Side-chain edits in a nanobody against Glutaredoxin-1

Target, Glutaredoxin-1: MFVVIFGRPGCPYCVRAVELSEKLTEQRDGFKFKYVDIHAEGISKADLEKTVGKPVETVPQIFVDEVHVGGYTEFEQYVRSNNLLG

Starting nanobody (each chain is numbered sequentially, not by an antibody scheme): AVQLQASGGGFVQPGGSLRLSCAASGFTNRNYLIGWFRQAPGKEREFVSAIFLLVDETYYADSVKGRFTISRDNSKNTVYLQMNSLRAEDTATYYCAAVGFLRGRSSDPSNYDYWGQGTQVTVSS

All structures and binding outcomes here are computed predictions rather than measurements.

1. Q: What does F52Y+L102T, in CDR2 and CDR3, do to the starting nanobody?

A: Predicted affinity increases, and this becomes the working design. Leu102 rests against the target's Thr51, Phe63 and Glu66, whereas Thr102 stays against Thr51 and hydrogen-bonds to the helix backbone at Lys50 and Thr51. Phe52 has no lasting contact, and Tyr52 only grazes the target's Val4 and Phe6. The new hydrogen bonds may help, but the edits arrive together, so neither can take the credit.

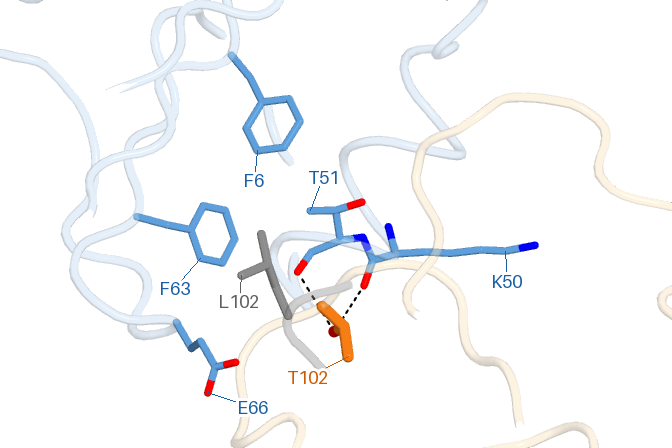
L102T, with the old side chain in gray, the new one in orange and target residues including Lys50, Thr51 and Phe63 in blue. Here and below, any dashes link polar atoms that lie close in one sampled model; some don't hold up in repeat predictions, and the text doesn't count them.

2. Q: What happens when R103S shortens a CDR3 side chain and removes its charge?

A: The design is predicted to bind more tightly, and the edit is kept. Arg103 hydrogen-bonds to the target backbone at Thr51 and Val52, while Ser103 bonds to the backbone of His68, on a target strand. A small polar residue may let the loop settle closer to that strand.

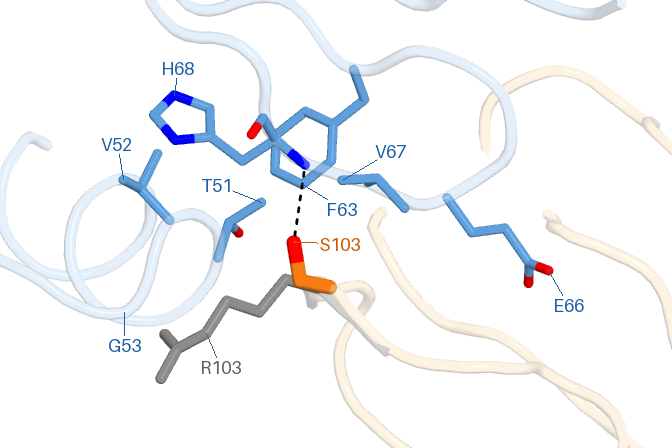
R103S beside target residues Thr51, Val52 and His68.

3. Q: How does lysine compare at the same position, in S103K?

A: It is predicted to bind more weakly, so Ser103 stays. Lys103 trades the bond to the target's His68 for a backbone-to-backbone bond with Thr51, much like arginine. The binder's Asn29 and Thr102 gain bonds to the target backbone at Gly42 and Lys50, respectively, apparently without making up the difference. Long, positive side chains seem less suited here than serine.

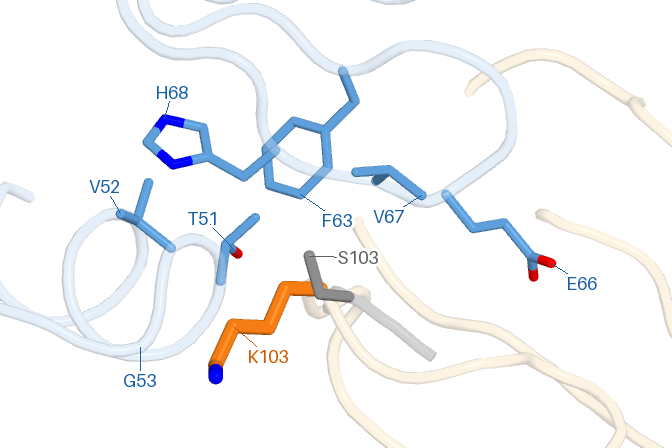
S103K with target residues Thr51, Glu66 and His68.

4. Q: What is the effect of Y52M, which replaces a CDR2 ring with a flexible chain?

A: The predicted effect is negative, and Tyr52 is retained. Tyrosine brushes the target's Val4 and Phe6, and methionine makes similarly faint contact with Phe2 and Val4. The ring might support the shape of the binder's loops, but such light contacts do not explain the result.

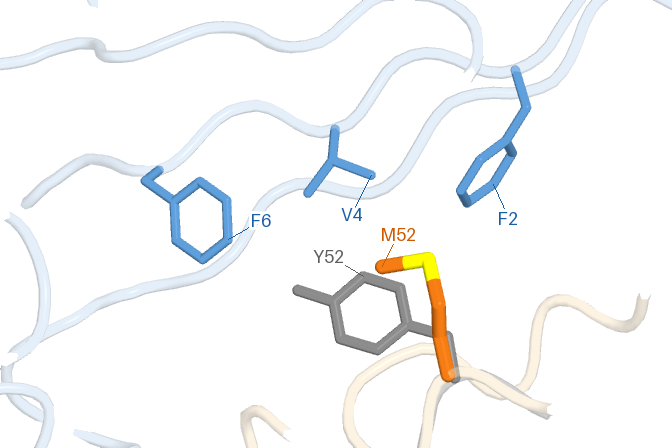
Y52M near target residues Phe2, Val4 and Phe6.

5. Q: How does the design fare with G104K+S106D, a pair of opposite charges in CDR3?

A: It is predicted to bind worse, and neither edit is kept. Gly104 and Ser106 both hydrogen-bond to Glu66 in a target loop. Lys104 hardly reaches that residue, and Asp106 places a negative charge beside it. The binder's Tyr59 and Phe101 pick up contacts with Glu66, but the lost bonds and charge repulsion plausibly outweigh them.

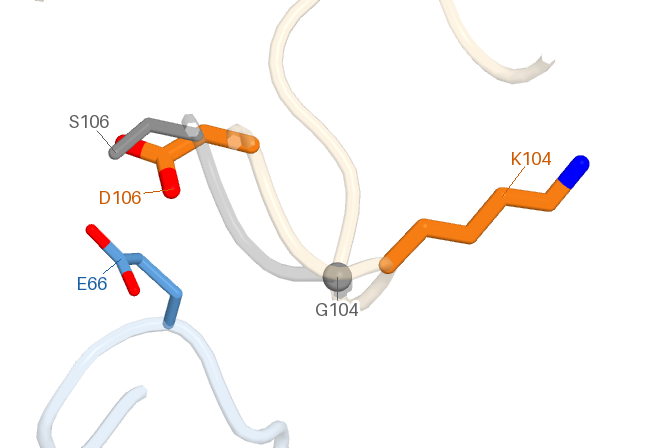
G104K+S106D around the target's Glu66.

6. Q: What follows when Y59F removes a hydroxyl from CDR2?

A: The edit is predicted to be harmless, with about the same binding, and the working design keeps Tyr59. Either ring lies against the target's Glu66, which suggests that the hydroxyl adds little.

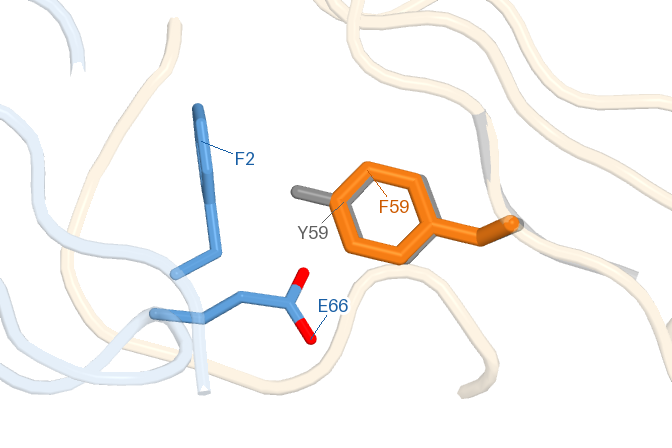
Y59F with target residues Phe2 and Glu66.

7. Q: What does V55E+F101T do, with an edit each in CDR2 and CDR3?

A: Predicted affinity decreases sharply, and the pair is dropped. Val55 sits against the target's Phe2 and Lys34. Phe101 covers the target's Phe6, Thr51 and Phe63, and its backbone bonds to Thr51. The variant cannot be placed reliably, so its contacts are unknown. Lost hydrophobic packing is a likely cause, though either edit could be responsible.

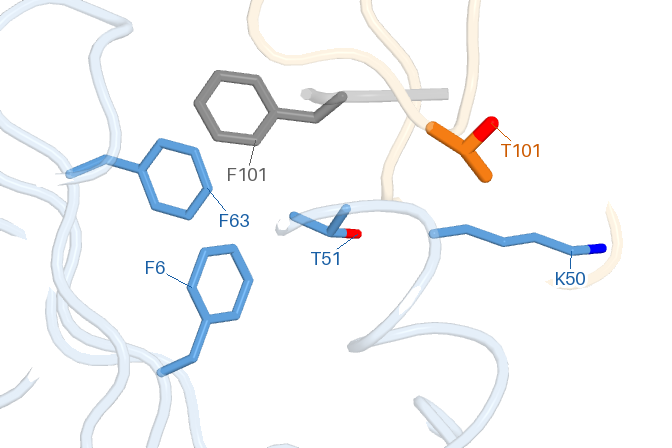
F101T laid onto the earlier design's pose, near target residues Phe6, Thr51 and Phe63.

8. Q: How does the interface respond to a larger CDR2 side chain, in L54W?

A: The design is predicted to bind much more weakly and is set aside. Leu54 contacts the target's Val36 and Glu41, but Trp54 keeps only Val36, and the nanobody shifts. The binder's Asn31 loses its hold on the target's Ile43 and Thr51, while Phe101 leaves the target's Phe63 and meets Ile43. The indole is probably too bulky for the original arrangement.

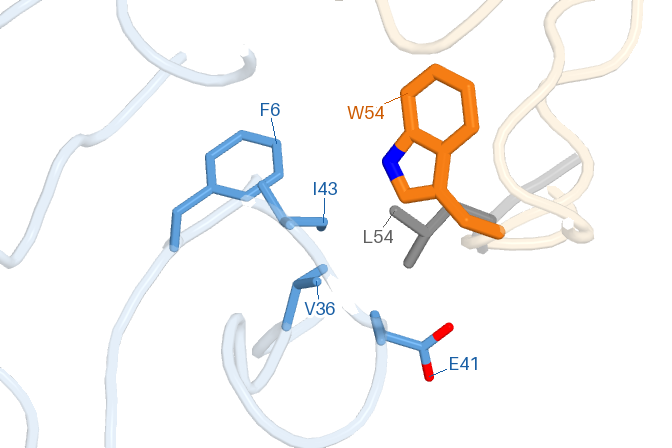
L54W among target residues Phe6, Val36, Glu41 and Ile43.

9. Q: What comes of F101S, a single edit in CDR3?

A: The predicted effect is strongly negative, so Phe101 remains. Its ring lies against the target's Phe6, Thr51 and Phe63, while the serine variant has no dependable modelled position. A small polar side chain presumably cannot cover this largely aromatic patch. With no accompanying edit, the loss can be assigned to position 101.

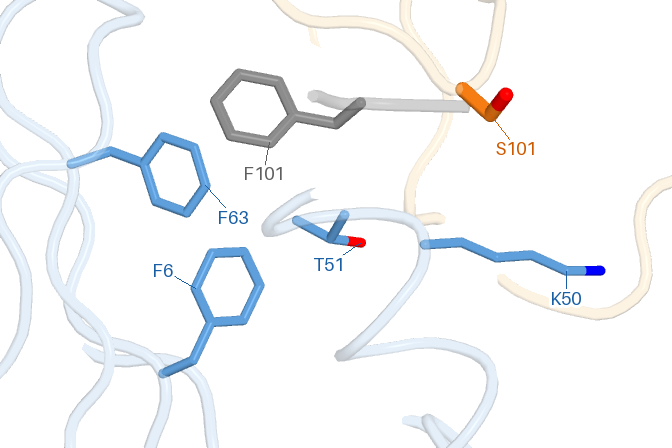
F101S superimposed on the earlier design's pose, with target residues Phe6, Thr51 and Phe63.

10. Q: And if position 101 takes leucine while position 52 takes histidine, in Y52H+F101L?

A: This design is predicted to bind far worse and is not carried forward. His52 lacks even tyrosine's light touch on the target's Val4 and Phe6. Leu101 preserves the contacts with the target's Phe6 and Thr51 but misses Phe63, and neighboring Thr102 loses its bond to the Thr51 backbone. Leucine may be too small to span the patch, though histidine may share the blame.

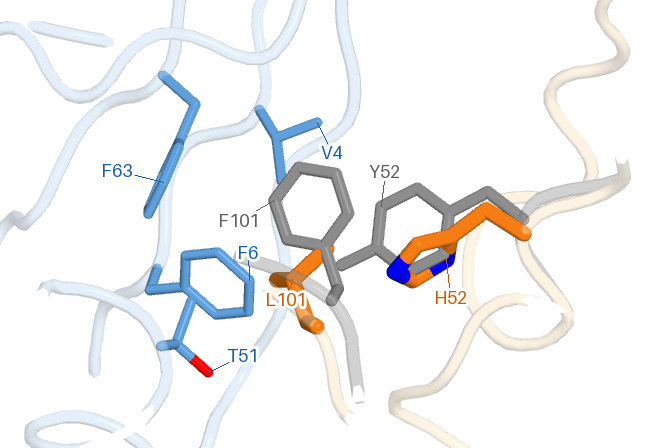
Y52H+F101L beside target residues Val4, Phe6, Thr51 and Phe63.

11. Q: What does G104Y do on its own in CDR3?

A: Predicted affinity decreases, and Gly104 stays. The glycine backbone hydrogen-bonds to the backbone of the target's Glu66, whereas tyrosine only skims that residue. Having no side chain may allow the close approach or loop geometry that this bond needs.

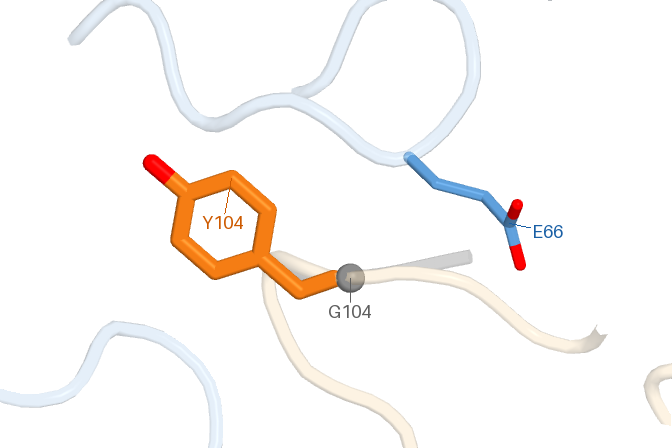
G104Y next to the target's Glu66.

12. Q: How do the CDR2 edits L54H+E57D compare with the working design?

A: Together they are predicted to be very harmful, and both are discarded. In the working design, Leu54 meets the target's Val36 and Glu41, while Glu57 lies against Phe2 and forms a salt bridge with Lys32. No trustworthy arrangement emerges for the variant. Histidine is more polar than leucine and aspartate has less reach than glutamate, but their effects cannot be separated.

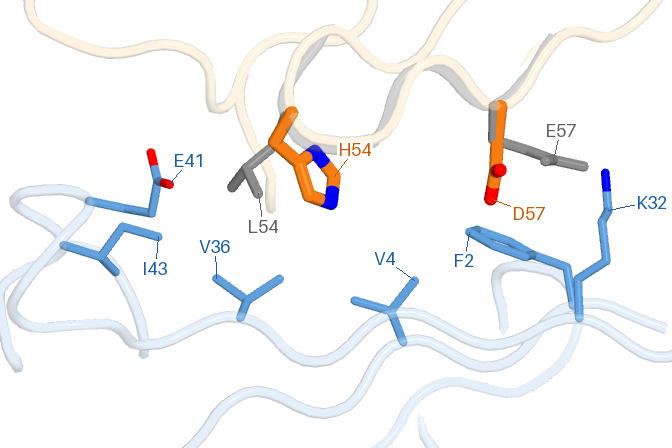
L54H+E57D laid onto the earlier design's pose, with target residues Phe2, Lys32, Val36 and Glu41.

13. Q: What happens with glutamate at position 54, in L54E?

A: The design is predicted to bind much more weakly, so the edit is rejected. Its placement is too uncertain to assign contacts. Judging from where leucine sits, the carboxylate would face the target's nonpolar Val36 and negatively charged Glu41, probably a poor match for both.

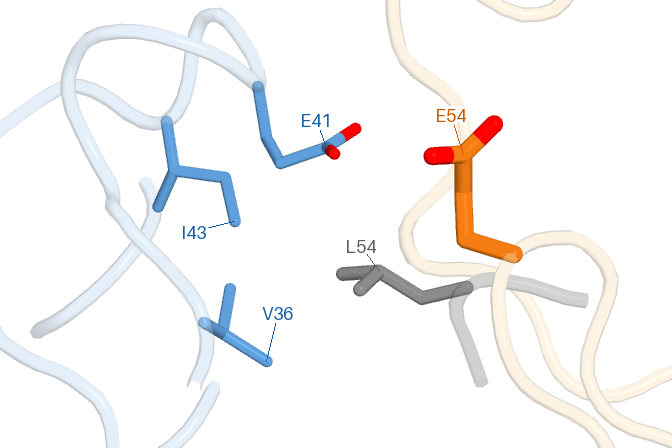
L54E overlaid on the earlier design's pose, near target residues Val36, Glu41 and Ile43.

14. Q: What happens with isoleucine there, in L54I?

A: Predicted affinity increases greatly, and this becomes the working design. Ile54 touches the same target residues as Leu54, namely Val36 and Glu41, so the contacts alone do not explain the gain. Isoleucine keeps leucine's size and hydrophobicity but branches nearer the backbone, which may improve the fit or steady CDR2.

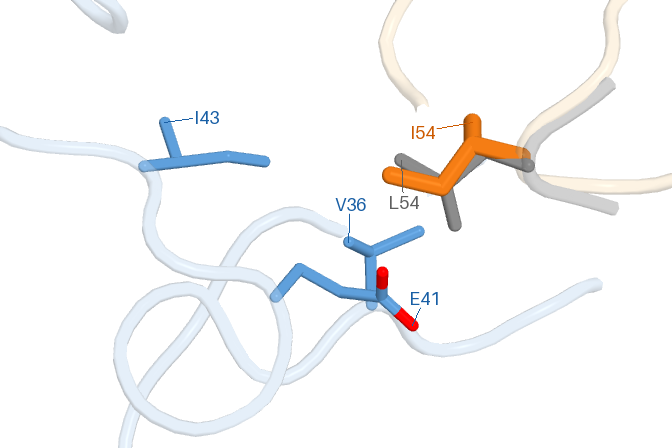
L54I with target residues Val36, Glu41 and Ile43.

15. Q: What is the result of N31F+G104N, in CDR1 and CDR3?

A: The pair is predicted to bind far worse and is not kept. Asn31 lies against the target's Phe6 and Ile43 and hydrogen-bonds to Thr51, but Phe31 finds no stable partner. Asn104 still touches the target's Glu66, yet exchanges glycine's backbone bond there for bonds to Thr51. The nanobody moves, and its Phe101 gives up Val4, Phe63 and the bond to Thr51 for the target's Ile43, Asp47 and Leu48. Either edit could drive this rearrangement.

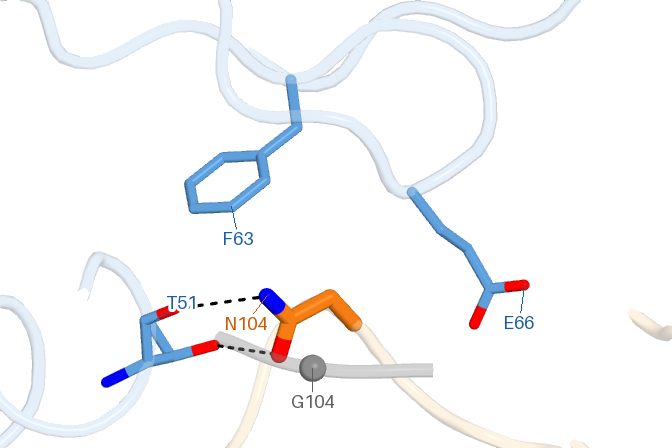
G104N, with the old binder laid onto the new pose, near target residues Thr51, Phe63 and Glu66.

16. Q: What does T102V do by exchanging a CDR3 hydroxyl for a methyl group?

A: The predicted effect is strongly negative, and Thr102 is retained. Threonine hydrogen-bonds to the backbone of the target's Thr51, while valine makes only glancing contact with Lys50 and Thr51. Because the side chains are nearly the same shape, the hydroxyl is very likely what matters.

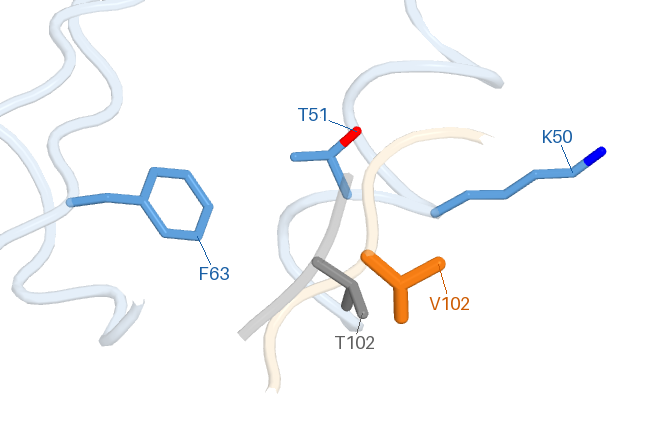
T102V beside target residues Lys50, Thr51 and Phe63.

The best design overall carries F52Y+L54I+L102T+R103S. It is predicted to bind far more tightly than the starting nanobody, and its interface is modelled with confidence.

Final nanobody: AVQLQASGGGFVQPGGSLRLSCAASGFTNRNYLIGWFRQAPGKEREFVSAIYLIVDETYYADSVKGRFTISRDNSKNTVYLQMNSLRAEDTATYYCAAVGFTSGRSSDPSNYDYWGQGTQVTVSS

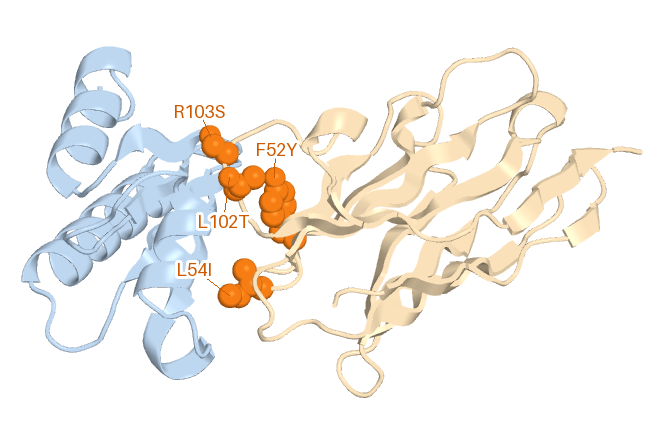
The whole final complex, with the target in pale blue, the binder in pale orange and the side chains that differ from the start as orange spheres.

Against this target, the predictions favor well-fitted hydrophobic contacts accompanied by hydrogen bonds, often to the target's backbone. Position 101 does best with phenylalanine, whose ring spans the target's Val4, Phe6, Thr51 and Phe63. Position 54 favors a medium-sized nonpolar residue, especially isoleucine, against the target's Val36 and Glu41. Position 52 prefers tyrosine to methionine, and in the final model Tyr52 hydrogen-bonds to the target's Glu66.

Beyond Phe101, CDR3 is predicted to do best with small residues: Thr102 bonding to the target's Thr51 backbone, Ser103 to the backbone of Glu66 and His68, and Gly104 and Ser106 to Glu66. The final model also keeps salt bridges from the binder's Arg30 and Glu57 to the target's Glu41 and Lys32, respectively, with Asn31 bonded to the target's Thr51 and Val55 against its Phe2, Val4 and Lys34. These binder residues, like Ser106, are never edited alone, so their individual weight is uncertain. Position 59 accepts either tyrosine or phenylalanine.

The predictions disfavor bulk or negative charge at 54, a small polar residue at 101, loss of the hydroxyl at 102, long positive side chains at 103, replacement of Gly104 and, less certainly, an acidic side chain beside the target's Glu66.